Antibody Fv variants against an archaeal nucleoside 2-deoxyribosyltransferase

The target was nucleoside 2-deoxyribosyltransferase from Archaea (residues unprefixed): MKVFLAAPLFSEAERDFNSKVAKRLRDKGFEVWLAQDFPFIHEGTSKEKKKIYEEDISALKACDVVVAVLDGVTVDSGVAFEMGYAIAIGKPVMGLKTDHRAFSKMEDVNLMLEVPLIKLCNTIEEVLTELKSI

The starting Fv (chains H: and L:, each numbered sequentially) was: VH: QVQLVQSGAEVKKPGASVKVSCKASGYTFTNFDTHWVRQAPGQGLEWMGRIQPAFDLIKYAPRLQDRVTMTRDTSTSTVYMELSSLRSEDTAVYYCARLDSKSIDYWGQGTTVTVSS VL: DVVMTQSPLSLPVTLGQPASISCKSSQHLLDRFGRNRLNWFQQRPGQSPRRLIYEASKRASGVPDRFSGSGSGTDFTLKISRVEAEDVGVYYCMQNVHEVFTFGQGTRLEIK

Predicted starting complex, target first:
């Protein structure tokens, strides 16, 4: 089963958490795409941006399921885009939220992102359990 | 324990093709890029290309892209590198190597390809 | 392609003495996370290369602490604090941030 791990990757803490999630999934035999594993140059050229985008979209199209890390007061804009793209092309999307802060009093996660989830998990173990039931 | 085991030495005539295999064990092969690097006799190392086996993402070195093909068989955890239209300068040891998130961390034992003159 | 230039290309060293190898790149090697993607490999006679250093300064697992890496941007150095007989071989720097990946020419370390 091919998993696209959609996660924010801009802080050291975010990247460390993402590596931990990916390791746990890989240890259970899942095939995981994690964009931070690819050491692209960061000079901000249009060619570099296009290459990164095209490789990520190709992986997203090839995956069986998206696991989206929803931590933060608001969901990362790149993660939200990847979730929306995945839903539009018929890929199941599962959420992982370990952050106890809510988007609002009414919504743990923005309703546009929460409603289409096949499951909202609060732990990596829940993600592992739900991935096996698919 | 991580291992990359390559196919045996080959002797080829100019103009022929060679297909070298690289069988992975001790890790989930589809979670790592596999790279190919060659070393001509008495020379340094030359990167040939890479394949990500799960997502079938392939990149070739521009100098070789017209002659090199990389494929995989996920059921046998094996990557293949095929080099066509062989020339005497293609005589080299061919290595497969695993890339982790940091760098190349494990190398195969190498496969000697000799193009007879 | 990014050109990786090593010096010296031949390095005779007395056992127990330090050794230093320079690697210069034609472009900076910072990835999008600010890490220098410069690697050092050792190739002992008749063997496959093995990883020594990644991210310019981080030792790979199982590599003795007499090996250290330093540098940033375009200028990098591999140091061996005290050369041992088993250190004989060819040392390569490699960048893995610009595609195509490229290697230095190699530095042959020998005991004199």
């Amino acid at each position: 089963m091919k998993v696209f791990l959609a996660a924010p990757l801009f802080s050291e803490a975010e990247r460390d958490f993402n590596s931990k999630v990916a390791k746990r999934l890989r240890d259970k035999g899942f095939e995981v795409w994690l964009a931070q594993d690819f050491p692209f140059i960061h000079e901000g050229t249009s060619k570099e941006k296009k290459k990164i985008y095209e490789e990520d979209i190709s992986a997203l199209k090839a995956c069986d399921v998206v696991v989206a890390v929803l931590d933060g007061v608001t969901v990362d804009s790149g993660v939200a885009f990847e979730m929306g793209y995945a839903i539009a092309i018929g890929k199941p999307v599962m959420g992982l939220k370990t952050d106890h802060r809510a988007f609002s009093k009414m919504e743990d996660v923005n309703l546009m992102l929460e409603v289409p989830l096949i499951k909202l998990c609060n732990t990596i173990e829940e993600v592992l359990t739900e991935l096996k039931s698919i | 324990q991580v291992q990359l085991v390559q196919s045996g030495a080959e002797v080829k005539k100019p103009g022929a093709s060679v297909k070298v295999s690289c069988k992975a064990s001790g890790y989930t092969f589809t979670n790592f890029d596999t790279h190919w690097v060659r070393q001509a006799p008495g020379q340094g190392l030359e990167w040939m290309g890479r394949i990500q086996p799960a997502f079938d993402l392939i990149k070739y070195a521009p100098r070789l892209q017209d002659r090199v093909t990389m494929t995989r068989d996920t059921s046998t955890s094996t990557v293949y590198m095929e080099l066509s239209s062989l020339r005497s300068e293609d005589t080299a040891v061919y290595y497969c190597a695993r890339l982790d998130s940091k760098s190349i961390d494990y190398w195969g034992q190498g496969t000697t390809v000799t193009v007879s003159s | 392609d990014v050109v990786m230039t090593q010096s010296p290309l031949s390095l005779p060293v007395t056992l127990g003495q330090p050794a230093s190898i320079s690697c210069k790149s034609s472009q900076h090697l910072l990835d999008r996370f600010g890490r220098n993607r410069l690697n050092w490999f050792q190739q002992r006679p008749g063997q496959s290369p093995r990883r020594l250093i990644y991210e310019a300064s981080k030792r790979a697992s199982g590599v003795p602490d007499r090996f250290s890496g330093s540098g940033s941007g375009t200028d990098f150095t591999l140091k061996i604090s005290r050369v041992e007989a088993e250190d004989v071989g060819v040392y390569y720097c490699m960048q893995n941030v610009h595609e195509v990946f490229t290697f230095g020419q190699g530095t042959r370390l020998e005991i004199k």

All structures and outcomes here came from computational predictions of the interface, not from measurements.

1. L:H98I changed a CDR-L3 histidine that rested against the target's Ile41. Relative to the starting baseline, predicted binding was about unchanged, and the mutation was not kept. The isoleucine touched His42 instead, and H:Arg50 came near the like-charged Lys51. Trading one packing partner for another apparently gained little.

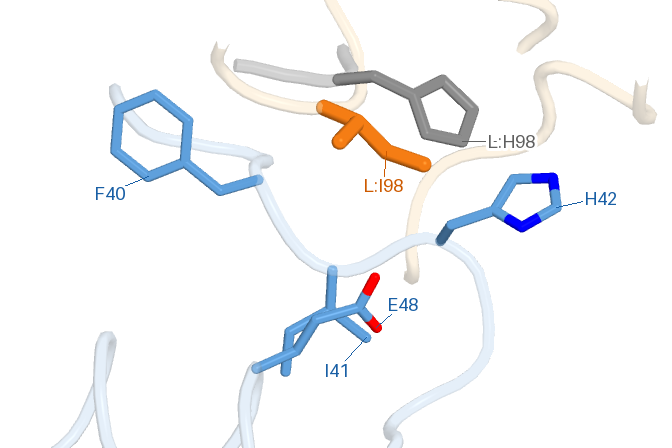
L:H98I with the old side chain in gray, the new one in orange, and target Phe40, Ile41, His42 and Glu48 in blue. Each close-up shows one of several predicted models, with close polar atoms joined by dashes; only those that persist from model to model count as bonds in the text.

2. H:F55L replaced a CDR-H2 ring nestled among Lys2, Trp33, Ala59, Ala62 and Cys63. Versus the baseline, it was predicted to bind far worse. No reliable pose emerged, but leucine was probably too small to fill this site between the target's strands and a helix.

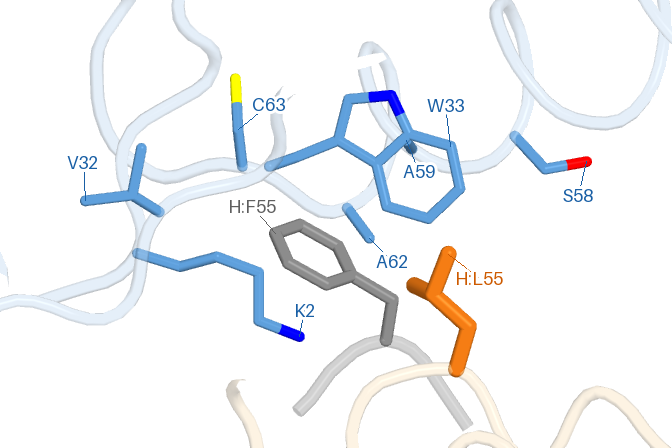
H:F55L with target Lys2, Trp33, Ala59, Ala62 and Cys63.

3. L:R32L altered a CDR-L1 arginine that hydrogen-bonded to the Ala35 backbone, paired its own backbone with that of Phe40, and touched His42. This binder was modelled as binding more weakly than the baseline. Its placement was uncertain, though losing arginine's reach and side-chain hydrogen bonding was a plausible cause.

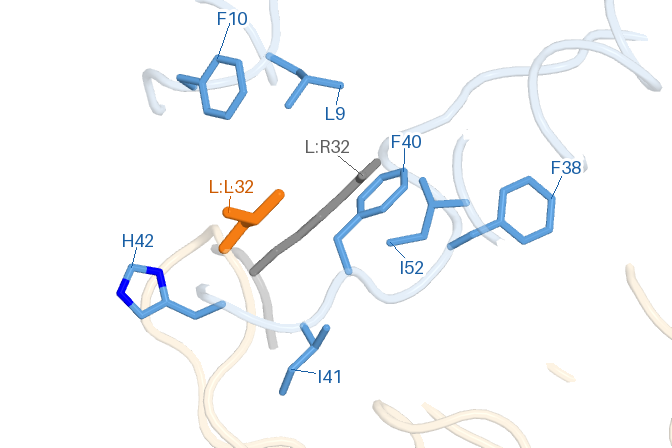
L:R32L with target Phe38, Phe40, Ile41 and His42.

4. H:N31S shortened a CDR-H1 asparagine that lay against Arg26 and Glu31 and hydrogen-bonded to the backbones of Phe30 and Val32. For this variant, expected binding deteriorated. There was no dependable structure to inspect, but serine may have been too short to reach that backbone.

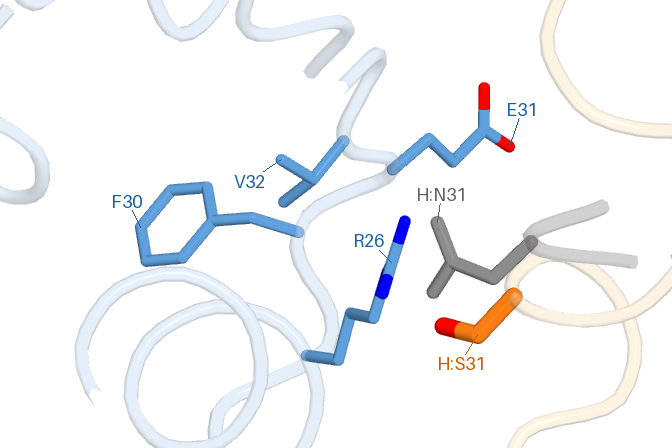
H:N31S with target Arg26, Phe30, Glu31 and Val32.

5. H:F55H + L:H98Y changed both the phenylalanine beside Trp33 and the histidine on Ile41. The computed result was a large decrease in binding, with no trustworthy pose. Neither mutation was tested alone, although step 2 made a smaller, more polar ring at H:55 the likelier cause.

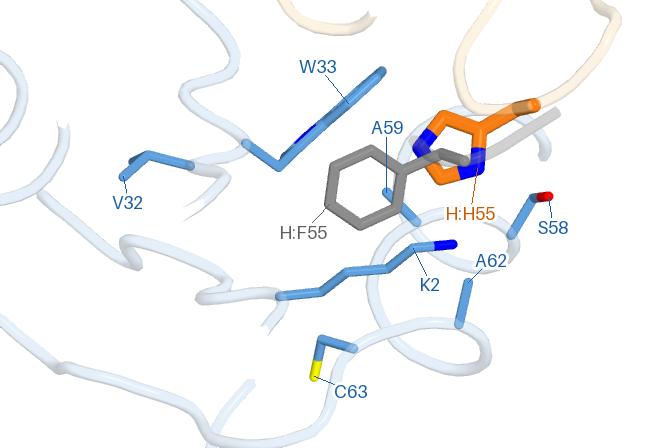
H:F55H with target Lys2, Trp33, Ala59, Ala62 and Cys63.

6. H:N31D swapped the amide that bonded to the Phe30 and Val32 backbones for a carboxylate. Relative to the baseline, predicted binding deteriorated sharply. The complex could not be modelled with confidence. Aspartate's side chain cannot donate hydrogen bonds, and repulsion from the target's Glu31 may explain why it fared worse than serine.

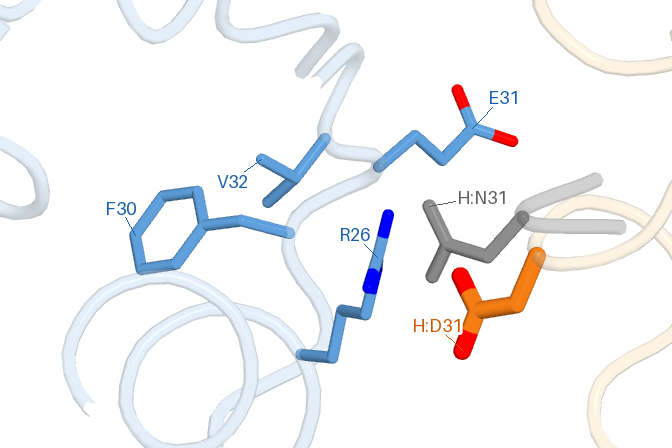
H:N31D with target Arg26, Phe30, Glu31 and Val32.

7. H:L99R replaced a CDR-H3 leucine that had no consistent contact with the target. Versus the baseline, it was predicted to bind better, and it was carried forward. The arginine hydrogen-bonded to the Asp37 backbone, suggesting that a long donor could bridge a gap that leucine could not. Elsewhere, L:Glu99 gained packing against Lys51 and L:Phe101 against Phe40, while L:Arg32 lost its backbone bond to Phe40.

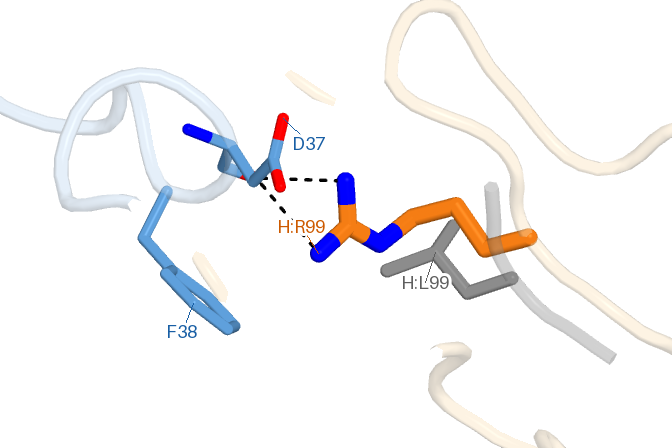
H:L99R with target Asp37 and Phe38.

8. H:S101R + L:R32I changed a CDR-H3 serine that grazed Asp37, along with the CDR-L1 arginine, which now lay on Pro39 and Ile41 and shared a backbone hydrogen bond with Ile41. This binder was modelled as binding much more weakly than the baseline. No clear pose was found, and the two effects could not be separated, though the result echoed the hydrophobic replacement in step 3.

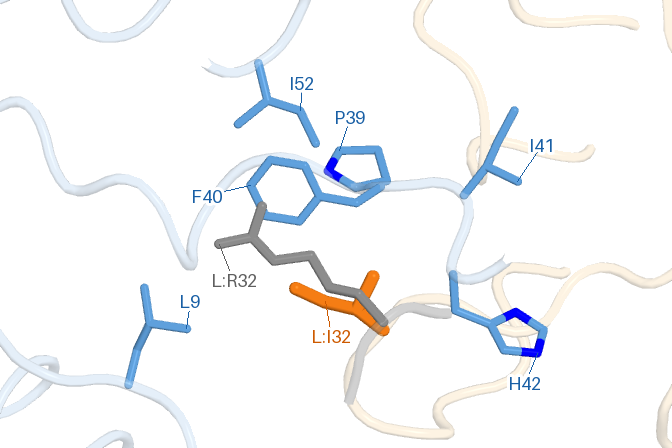
L:R32I with target Pro39, Phe40, Ile41 and His42.

9. H:Q52N + L:V100P altered a CDR-H2 glutamine that only brushed Phe38 and a CDR-L3 valine without lasting target contact. For this variant, expected binding improved, and both mutations joined the baseline. H:Asn52 settled against Trp33, while L:Pro100 still had no regular partner. H:Leu57 gained contact with Ala59 and L:Val97 with Phe40, but H:Asn31 lost its bonds to the target backbone and H:Ala54 lost its backbone bond to Lys2. The shorter amide may have let CDR-H2 sit closer, and proline may have stiffened CDR-L3, but neither could be credited alone.

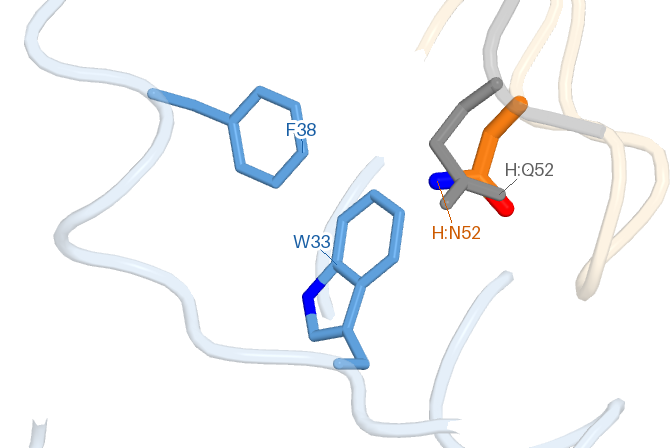
H:Q52N with target Trp33 and Phe38.

10. L:F33E replaced a CDR-L1 ring touching Leu9, Arg15, Gln36 and Pro39. The computed change was a large decrease in binding, and the pose was unresolved. Glutamate might have paired with Arg15, but the cost of placing a charge beside the nonpolar Leu9 and Pro39 perhaps outweighed any attraction.

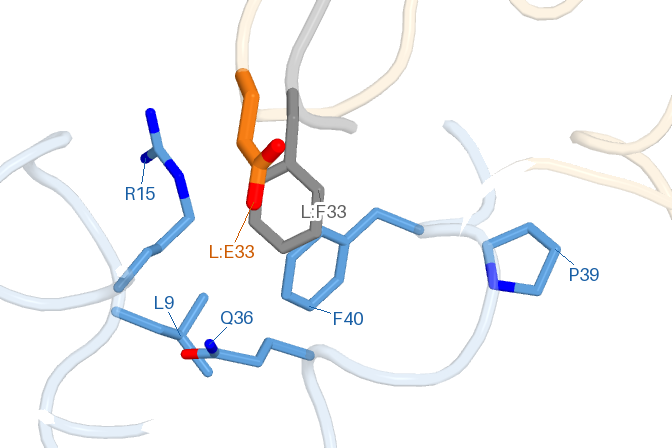
L:F33E with target Leu9, Arg15, Gln36, Pro39 and Phe40.

11. H:N31H changed the CDR-H1 asparagine, which by now touched only Arg26. Relative to the baseline, predicted binding stayed about level, so asparagine remained. Histidine kept the Arg26 contact, reached Glu31 and hydrogen-bonded to the Phe30 backbone. Unlike serine or aspartate, it probably offered both enough length and a donor, although those two were tested on an earlier baseline.

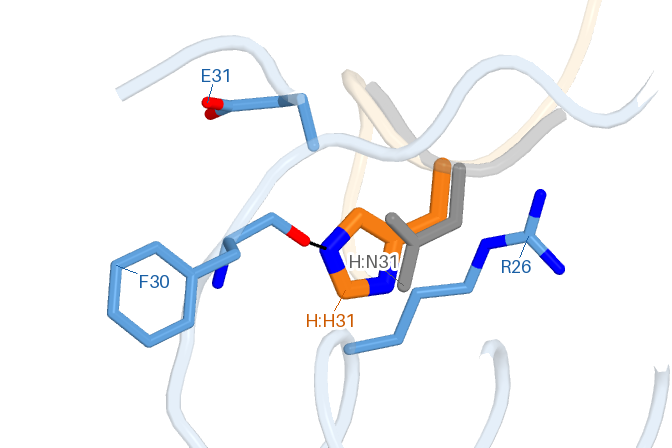
H:N31H with target Arg26, Phe30 and Glu31.

12. L:F33S removed the ring lying across Leu9, Arg15, Gln36 and Pro39. Versus the baseline, it was predicted to bind about equally well, and it was not adopted. Serine retained only the Arg15 contact, and L:Glu99 lost its salt bridge to Lys51. In possible compensation, L:Leu30 formed a backbone bond with His42, L:Arg32 leaned on Phe40, and L:His98 hydrogen-bonded to Glu48. Glutamate's penalty therefore seemed to come more from its charge than from the missing ring.

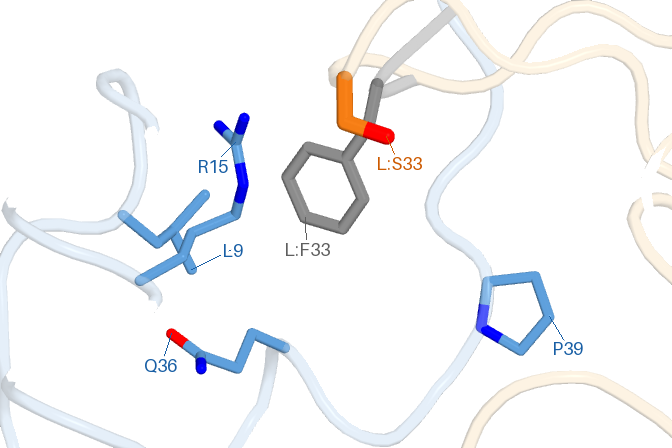
L:F33S with target Leu9, Arg15, Gln36 and Pro39.

13. L:R37Q neutralized a CDR-L1 arginine resting on Pro39. This binder was modelled as binding about as strongly as the baseline, which stayed in place. Glutamine made the same contact, so the positive charge appeared unnecessary for covering the proline.

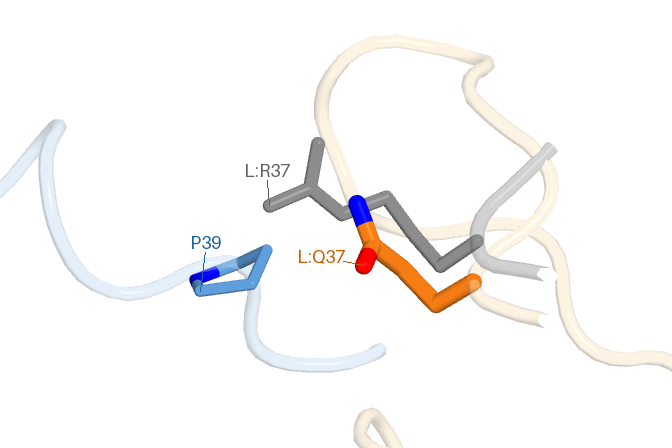
L:R37Q with target Pro39.

14. H:A54Y enlarged a CDR-H2 alanine that sat against Glu31. For this variant, expected binding deteriorated greatly. No convincing pose was obtained, but there was probably no room for tyrosine so near the target's strands, and it may have displaced the neighboring H:Phe55.

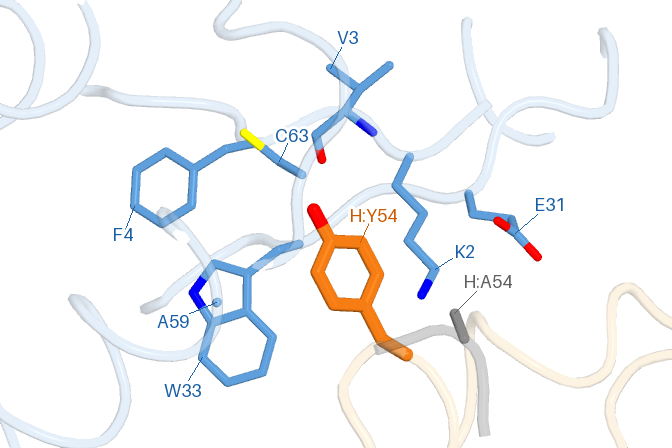
H:A54Y with target Lys2, Val3, Phe4, Glu31 and Trp33.

15. H:L57I moved the branch point of a CDR-H2 side chain touching Trp33, Ser58 and Ala59. The computed change was an increase in binding, and the mutation was kept. Isoleucine held those contacts and added Glu55, which H:Lys59 now also touched, while the salt bridge from L:Glu99 to Lys51 was lost. Its shape probably fitted the face of the target helix more closely.

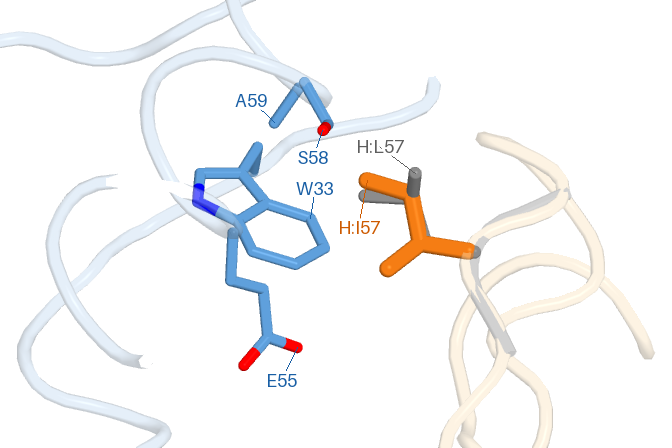
H:L57I with target Trp33, Glu55, Ser58 and Ala59.

The best design overall carried H:Q52N + H:L57I + H:L99R + L:V100P. It had a confidently modelled interface and was predicted to bind far better than the start.

Its sequence was: VH: QVQLVQSGAEVKKPGASVKVSCKASGYTFTNFDTHWVRQAPGQGLEWMGRINPAFDIIKYAPRLQDRVTMTRDTSTSTVYMELSSLRSEDTAVYYCARRDSKSIDYWGQGTTVTVSS VL: DVVMTQSPLSLPVTLGQPASISCKSSQHLLDRFGRNRLNWFQQRPGQSPRRLIYEASKRASGVPDRFSGSGSGTDFTLKISRVEAEDVGVYYCMQNVHEPFTFGQGTRLEIK

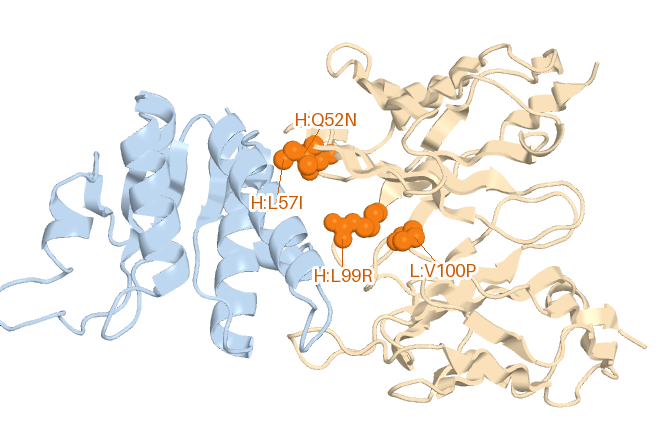
The whole final complex, with the target in pale blue, the binder in pale orange, and side chains that differ from the start as orange spheres.

For this target, the predictions favored a closely fitted CDR-H2 over Trp33 and the helix bearing Glu55 and Ala59. That meant phenylalanine at H:55, isoleucine at H:57 and a small residue at H:54, with H:Asn52 supported only in combination with L:Pro100. Around that core, they favored arginine at H:99 to reach the Asp37 backbone, asparagine or histidine at H:31, and arginine at L:32 beside the Phe40 loop. The final model also retained polar links from H:Thr30 to Glu31 and from H:Arg50 to Glu55, though neither position was varied.

There was more freedom at L:33, L:37 and L:98, which tolerated serine, glutamine and isoleucine respectively. The predictions argued against a smaller or more polar residue at H:55, a bulky ring at H:54, serine or aspartate at H:31, a branched hydrophobic side chain at L:32, and glutamate at L:33.